Researcher: The target is a bacterial 4Fe-4S ferredoxin-type domain-containing protein.

Target sequence: MPSKMALVDYKRCHPEKCNSGVCAAALACSHKLLKQEAPYEIPMTDPFLCQGCGDCVRACPLKAIKIVKM

Starting nanobody, numbered sequentially: QVQLQESGGGLVQAGGSLRLSCAASGRTDSINYMGWFRQAPGKEREFVAAIELLYGPTKYVDSVKGRFTISRDNSKNTVYLEMNSLKPEDTAVYYCGAVVFDDDPDRLEYEVKYWGQGTQVTVSS

Backbone model:
Amino acid sequence: MPSKMALVDYKRCHPEKCNSGVCAAALACSHKLLKQEAPYEIPMTDPFLCQGCGDCVRACPLKAIKIVKM
Amino acid sequence: QVQLQESGGGLVQAGGSLRLSCAASGRTDSINYMGWFRQAPGKEREFVAAIELLYGPTKYVDSVKGRFTISRDNSKNTVYLEMNSLKPEDTAVYYCGAVVFDDDPDRLEYEVKYWGQGTQVTVSS
């Protein structure tokens, strides 16, 4: 079965446009697979355990998080 | 449209090294991620490594972490996979793939959009 991964589209991701620089998508990921090291930093993923729930996709106001079947 | 061409495969003894290249041509500015995948005979194609082309974050399958390195040269529209400490179980056809995100805000799921033809890597003991 192909794995699903949450990947960031960095052409859409602009942390300076988020409330206090905080990534809402990272906060929405209950498995902590999408993480932001500090406010205003780009978020990064470790998506191997991602089950494709979509909470991060729905939480991002810039629609920068995509689910990719690998 | 995008075309991908792999090179650098071959026969190598266990413990050896190889460097694969994937050259992209065409609408290369549209590509968000490039990656390497492999398929051994009788098995499904599996993810190996990927790199995000704007900022450079990388991802690896656990079985290759510490041994394989993905890198990019944006001036040549080329992505590399340096494979060290090769094992017989790394034997596979290695494919380059490209992921392109479109502007549709309602599209939630994507897949690899463009594939190369593949390059054979054979690791003998």
């Amino acid at each position: 079965m192909p794995s699903k991964m949450a990947l960031v589209d960095y052409k859409r991701c602009h942390p300076e446009k988020c409330n206090s620089g905080v990534c809402a998508a990272a906060l929405a990921c209950s498995h902590k697979l999408l993480k932001q090291e500090a406010p205003y930093e780009i978020p990064m993923t470790d998506p191997f355990l991602c089950q494709g729930c979509g909470d991060c996709v729905r939480a991002c106001p810039l629609k920068a998080i995509k689910i990719v079947k690998m | 449209q995008v075309q991908l061409q792999e090179s650098g495969g071959g026969l190598v003894q266990a413990g050896g090294s190889l460097r694969l290249s994937c050259a992209a041509s065409g609408r290369t500015d549209s590509i968000n991620y490039m990656g390497w995948f492999r398929q051994a005979p009788g098995k499904e194609r599996e993810f190996v490594a990927a790199i995000e082309l704007l900022y450079g974050p990388t991802k690896y399958v656990d079985s290759v972490k510490g041994r394989f390195t993905i890198s990019r040269d944006n001036s040549k529209n080329t992505v590399y996979l340096e494979m060290n400490s090769l094992k017989p179980e790394d034997t596979a056809v290695y494919y380059c793939g490209a992921v392109v995100f479109d502007d549709d805000p309602d599209r939630l799921e994507y897949e690899v959009k463009y594939w190369g033809q593949g390059t054979q890597v054979t690791v003998s003991s």

Modeller: Every structure and outcome here is a computed prediction, with no binding measurements behind it.

Researcher: What does L to P at position 108 do? This CDR3 leucine has a backbone hydrogen bond with the target's I67.

Modeller: Predicted binding is about the same, so the parent stays. The proline only grazes I67, and the contacts don't explain why that costs so little.

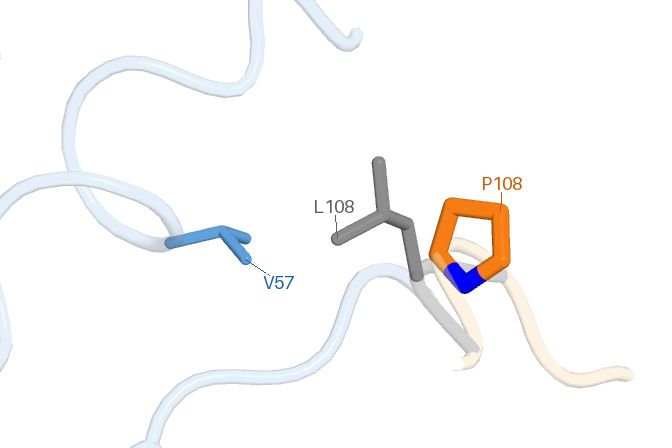
L108P near target V57, with the old side chain gray, the new one orange and target residues blue. Throughout, dashed lines are the polar contacts of just the one model drawn; the discussion ignores those that don't recur across predictions.

Researcher: And P to L at position 57 with E to Y at 109? In CDR2, P57 brushes target Y10 and M44. In CDR3, E109 forms a salt bridge with target K4 and rests against I67.

Modeller: The pair is predicted to strengthen binding and becomes the parent. L57 settles against Y10 and M44, while Y109 keeps the I67 contact and trades the salt bridge for a hydrogen bond to the target's G52 backbone. Better nonpolar packing may help, but neither substitution can be credited alone.

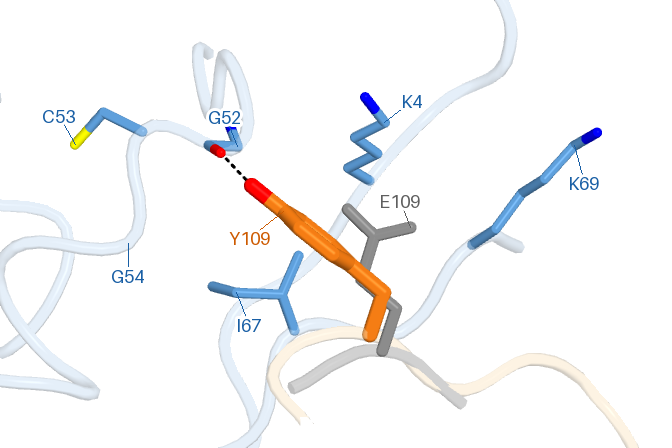
E109Y with target K4, G52, I67 and K69.

Researcher: What about D to E at position 29 in CDR1, whose backbone hydrogen-bonds to target K11?

Modeller: Predicted binding hardly moves, and we keep the parent. The bond persists, presumably because it doesn't depend on side-chain length.

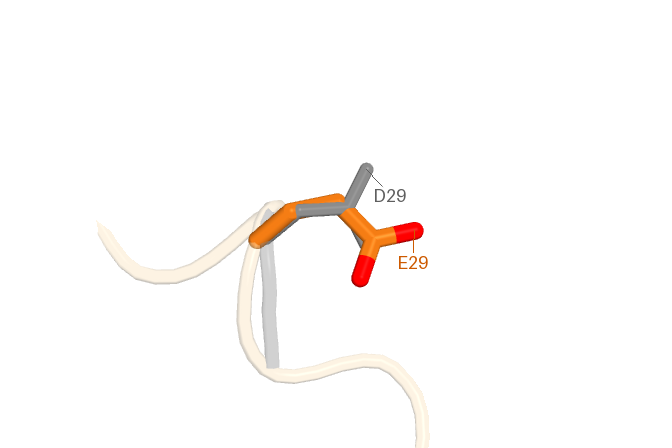
D29E, with no target residue close enough to draw.

Researcher: Take L to P at position 54 with Y to L at 55. In CDR2, L54 touches target Y10 and K11, and Y55 touches Y10 and I42.

Modeller: Predicted binding is weaker, so both are dropped. P54 makes no lasting contact, L55 reaches only Y10, and the binder's D29 loses its bond to K11. Thinner coverage around Y10 is a likely cause.

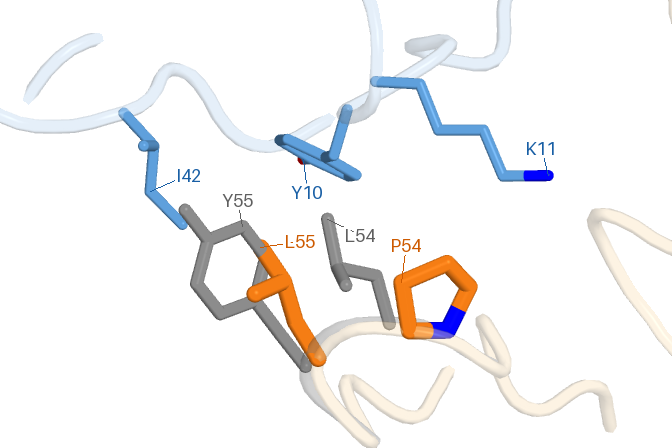
L54P and Y55L with target Y10, K11 and I42.

Researcher: How about L to E at position 54 with K to M at 59? L54 meets target Y10 and K11, while K59, also in CDR2, lies against target L7 and hydrogen-bonds to T45.

Modeller: There is little change in predicted binding, and the parent stands. E54 falls out of steady contact, and M59 gives up the hydrogen bonding to lie against L7 and P47. A loss and a gain could be cancelling.

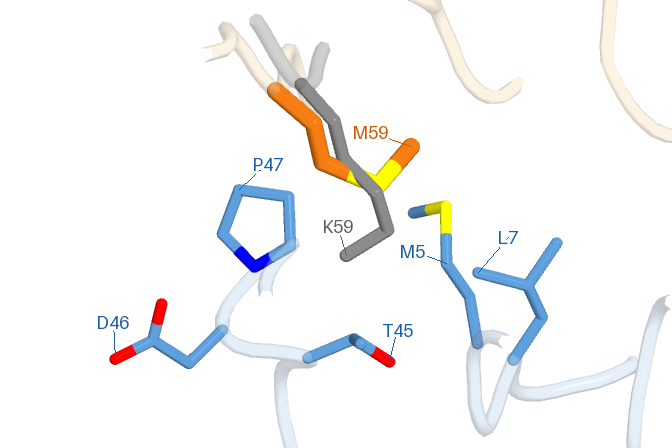
K59M with target M5, L7, T45 and P47.

Researcher: Then what does K to M at position 59 do alone, replacing that lysine between target L7 and T45?

Modeller: It is predicted to strengthen binding and is carried forward. M59 stays against L7, where an uncharged, greasy side chain probably fits better. Elsewhere, the binder's D106 gains a salt bridge to target K63, and its R107 a backbone hydrogen bond to K66. This suggests that E54 cancelled the benefit in the previous variant.

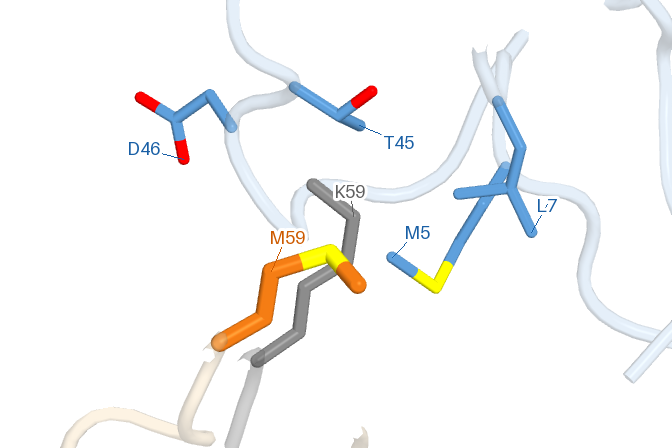
K59M with target M5, L7, T45 and D46.

Researcher: Next is E to Y at position 52 with F to T at 101. E52 in CDR2 touches target Y10, and F101 in CDR3 spans target D9, K66 and V68.

Modeller: These are predicted to weaken binding and aren't kept. Y52 adds hydrogen bonds to D9 and the K11 backbone, but T101 retains only K66. The nanobody shifts, separating its L54 from Y10 and Y55 from I42, and bringing its D62 near the like-charged target D46. The new bonds apparently can't offset the disruption.

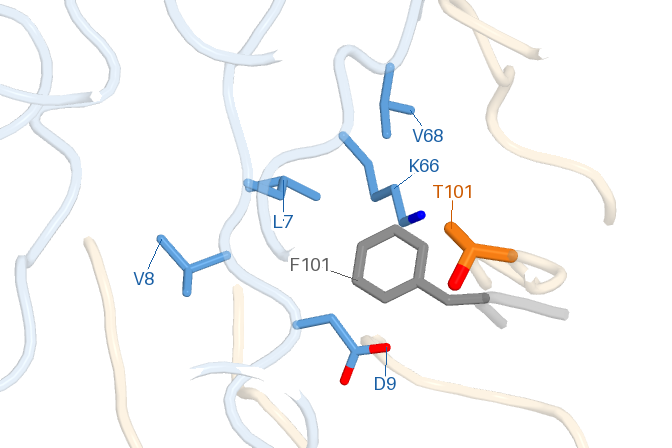
F101T with target D9, K66 and V68.

Researcher: What about L to V at position 108 with V to D at 112, both in CDR3? L108 touches target V57 and pairs with the I67 backbone, and V112 pairs with the target's K69 backbone.

Modeller: Predicted binding is much the same, leaving the parent in place. V108 preserves the leucine's contacts. D112 disengages, but the binder's K113 hydrogen-bonds to the K69 backbone, perhaps compensating.

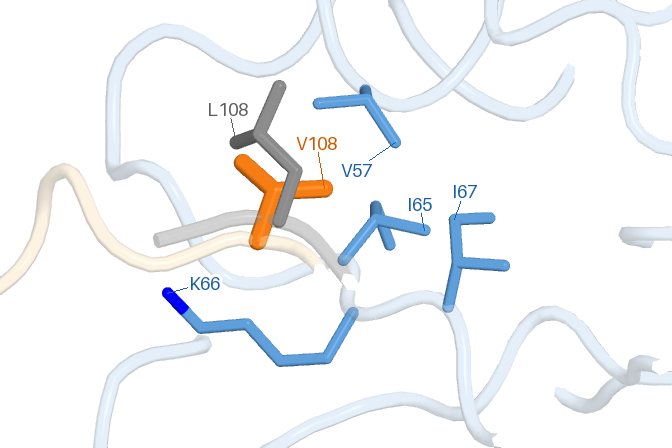
L108V with target V57, K66 and I67.

Researcher: And F to G at position 101 with D to G at 103? F101 covers target D9, K66 and V68, and the D103 backbone hydrogen-bonds to target R12.

Modeller: Predicted binding is far weaker, and the variant is discarded. The nanobody can't be placed reliably, so its contacts can't be read. The glycines remove a large contact surface and may also leave CDR3 too flexible.

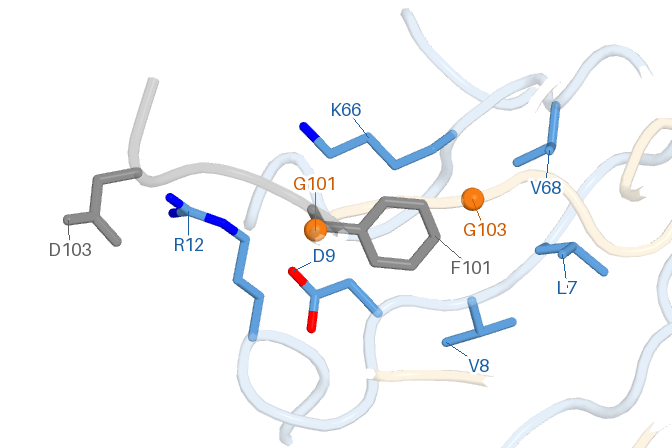
F101G and D103G laid onto the parent's pose, with target D9, R12, K66 and V68.

Researcher: Consider Y to G at position 33 with Y to Q at 110. Y33 in CDR1 rests on target L7 and hydrogen-bonds to the V8 backbone. Y110 in CDR3 lies along target K66 and pairs with the backbone of I67 and K69.

Modeller: This is predicted to weaken binding greatly, so the parent remains. G33 has no stable contact, and the binder's E52 and L57 leave target Y10. Q110 keeps the backbone pairing and touches K66 and V68. That points toward losing Y33 as the larger problem, though it isn't isolated.

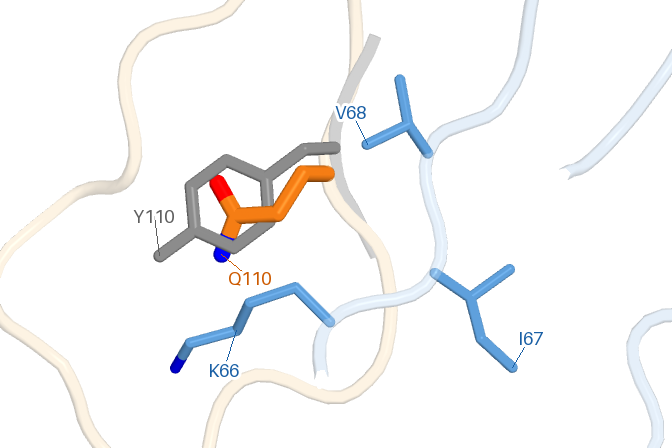
Y110Q with target K66, I67 and V68.

Researcher: What happens with Y to W at position 109, where the tyrosine sits against target I67?

Modeller: Predicted binding is essentially level, and tyrosine stays. Tryptophan also reaches target K4 and G52, but the binder's R107 loses its bond to K66. There seems to be room for a larger ring, with no net reward.

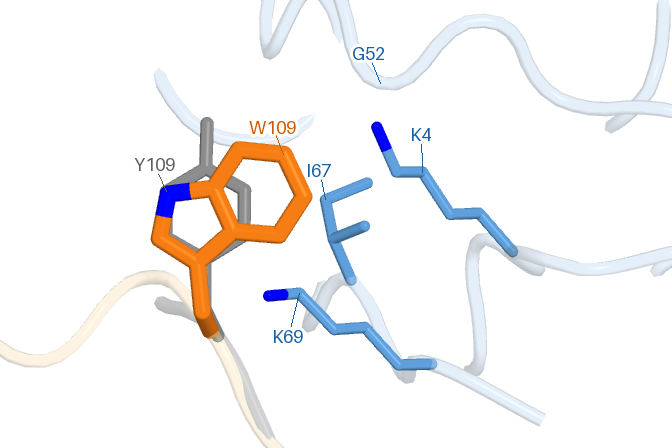
Y109W with target K4, G52 and I67.

Researcher: How about E to M at position 52 with Y to F at 55? Both touch target Y10, and Y55 also touches I42.

Modeller: Predicted binding is weaker, and neither is adopted. Both new side chains keep those contacts. The binder's N32 loses a hydrogen bond to target D9, but the contacts give no clear explanation.

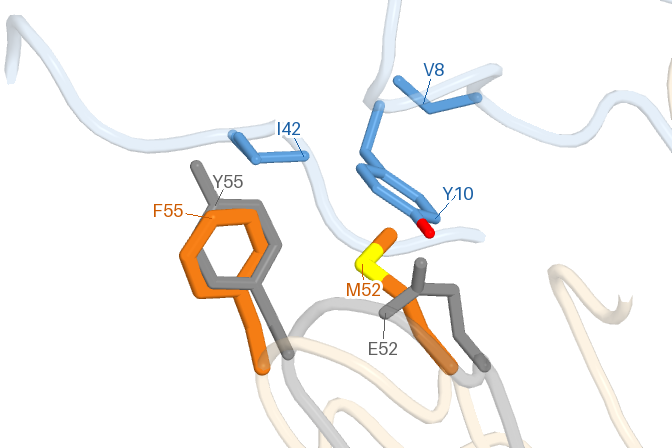
E52M and Y55F with target V8, Y10 and I42.

Researcher: And L to T at position 54 with F to L at 101? L54 contacts target Y10 and K11, and F101 contacts D9, K66 and V68.

Modeller: The pair leaves predicted binding about where it was, so the parent is unchanged. T54 holds Y10, L101 holds D9 and K66, and the binder's M59 picks up target M5. Leucine may be bulky and nonpolar enough to stand in for the ring.

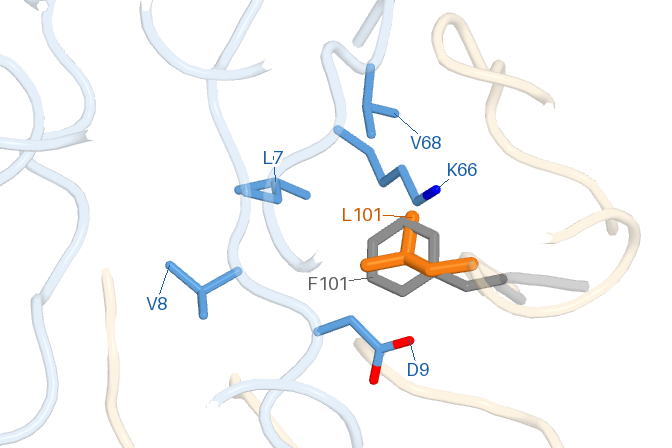
F101L with target D9, K66 and V68.

Researcher: What about L to Y at position 54 with L to P at 108? L54 lies against target Y10 and K11, while L108 touches V57 and bonds to the I67 backbone.

Modeller: Predicted binding is stronger, making this the parent. Both positions keep their contacts, with proline presumably bonding through its carbonyl, although the binder's N32 loses its bond to D9. A ring at 54 may cover Y10 and K11 better. Proline alone made little difference earlier, but that was in another parent, so the credit is uncertain.

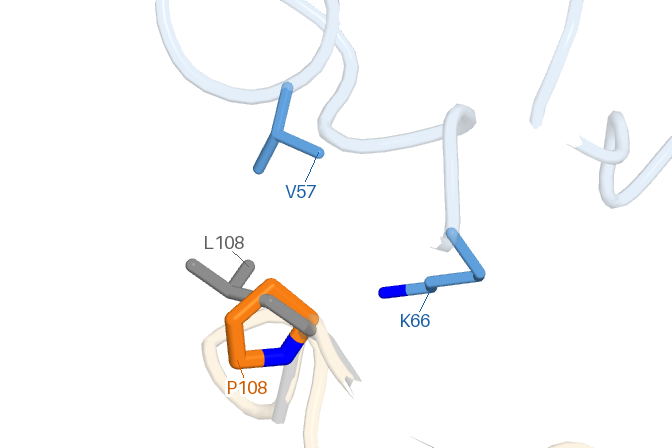
L108P with target V57 and K66.

Researcher: Take Y to G at position 55 with Y to W at 109. Y55 spans target Y10 and I42, and Y109 touches I67.

Modeller: They are predicted to weaken binding and are set aside. G55 hardly reaches Y10, the binder's Y54 loses K11, and W109 still meets I67. Since tryptophan was tolerated before, the missing ring at 55 is the likelier cause.

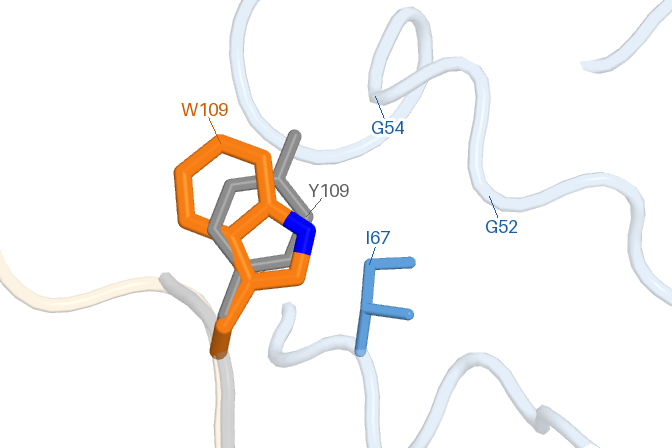
Y109W with target G52, G54 and I67.

Researcher: What does E to V at position 111 do? This CDR3 glutamate lies against target K69.

Modeller: Predicted binding shows no real change, and glutamate stays. Valine only skims V68 and K69, and the binder's framework F47 loses target M70. This side chain probably contributes little.

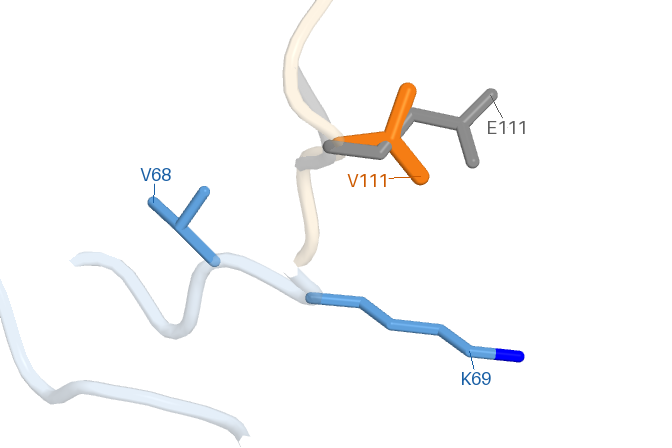
E111V with target V68 and K69.

Researcher: And F to P at position 101, replacing the ring over target D9, K66 and V68?

Modeller: That alone is predicted to weaken binding sharply, so phenylalanine stays. Proline just brushes D9. Along CDR3, D103 and P105 lose backbone hydrogen bonds to target R12 and K66, and P108 leaves V57, although D104 gains a bond to K66. Proline probably both empties the site and distorts the loop.

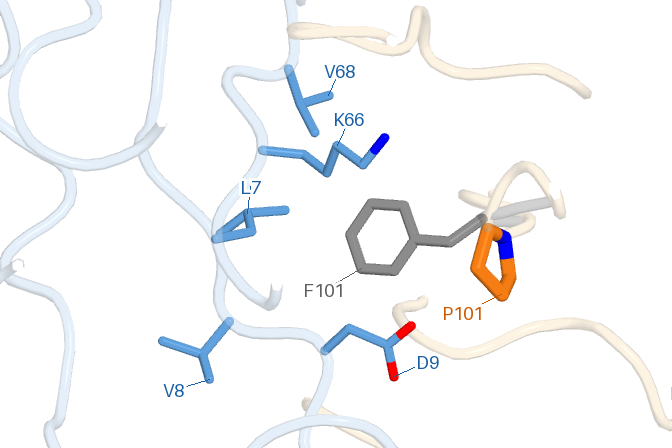
F101P with target D9, K66 and V68.

Researcher: What about P to Y at position 105 with Y to D at 110? P105 in CDR3 touches target K63, and its backbone bonds to K66. Y110 lies along K66 and pairs with the I67 and K69 backbone.

Modeller: Predicted binding is weaker, and the parent is retained. Y105 keeps K63 but loses the bond. D110 keeps the pairing and, like the binder's D102, forms a salt bridge with K66. Meanwhile F101 moves from V68 toward L7 and V8, and D103 loses R12. The added charge pairs seemingly don't repay the loop's rearrangement.

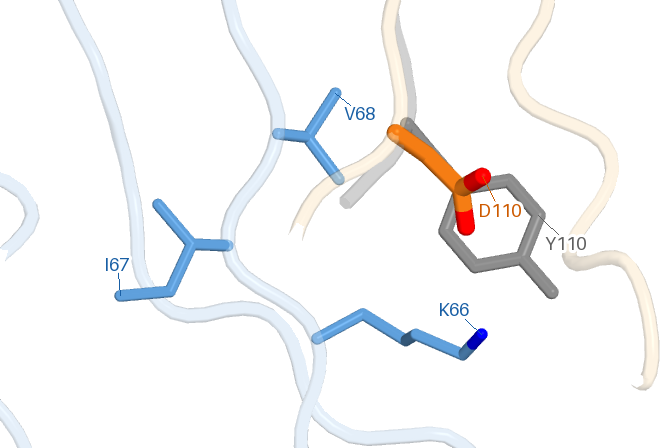
Y110D with target K66, I67 and V68.

Researcher: Which design comes out best overall?

Modeller: The one carrying L54Y, P57L, K59M, L108P and E109Y. Its predicted binding is far stronger than the start's, and its interface is modelled with confidence.

Final sequence: QVQLQESGGGLVQAGGSLRLSCAASGRTDSINYMGWFRQAPGKEREFVAAIELYYGLTMYVDSVKGRFTISRDNSKNTVYLEMNSLKPEDTAVYYCGAVVFDDDPDRPYYEVKYWGQGTQVTVSS

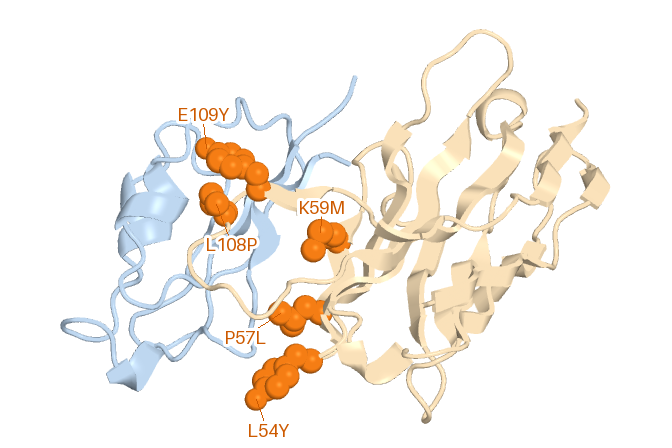
The final complex, with the target pale blue, the binder pale orange and side chains that differ from the start as orange spheres.

Researcher: So what does this target want from a binder?

Modeller: The predictions favor aromatic and nonpolar coverage alongside backbone pairing. In CDR2, that means tyrosines at 54 and 55 and leucine at 57 around target Y10 and I42, with E52 retained and methionine at 59 against L7. Y33 also covers L7, while framework F37 and F47 meet target M70.

In CDR3, they favor a bulky nonpolar residue at 101, over target D9, K66 and V68, and backbone hydrogen bonds from 108, 110 and 112 to target I67 and K69. Aromatics at 109 and 110 fit this arrangement, while 29, 108 and 111 tolerate the substitutions tried.

They disfavor proline at 101 most clearly. Paired substitutions also caution against glycine at 33, 55 or 101, glutamate at 54, and giving up existing packing for extra hydrogen bonds or salt bridges.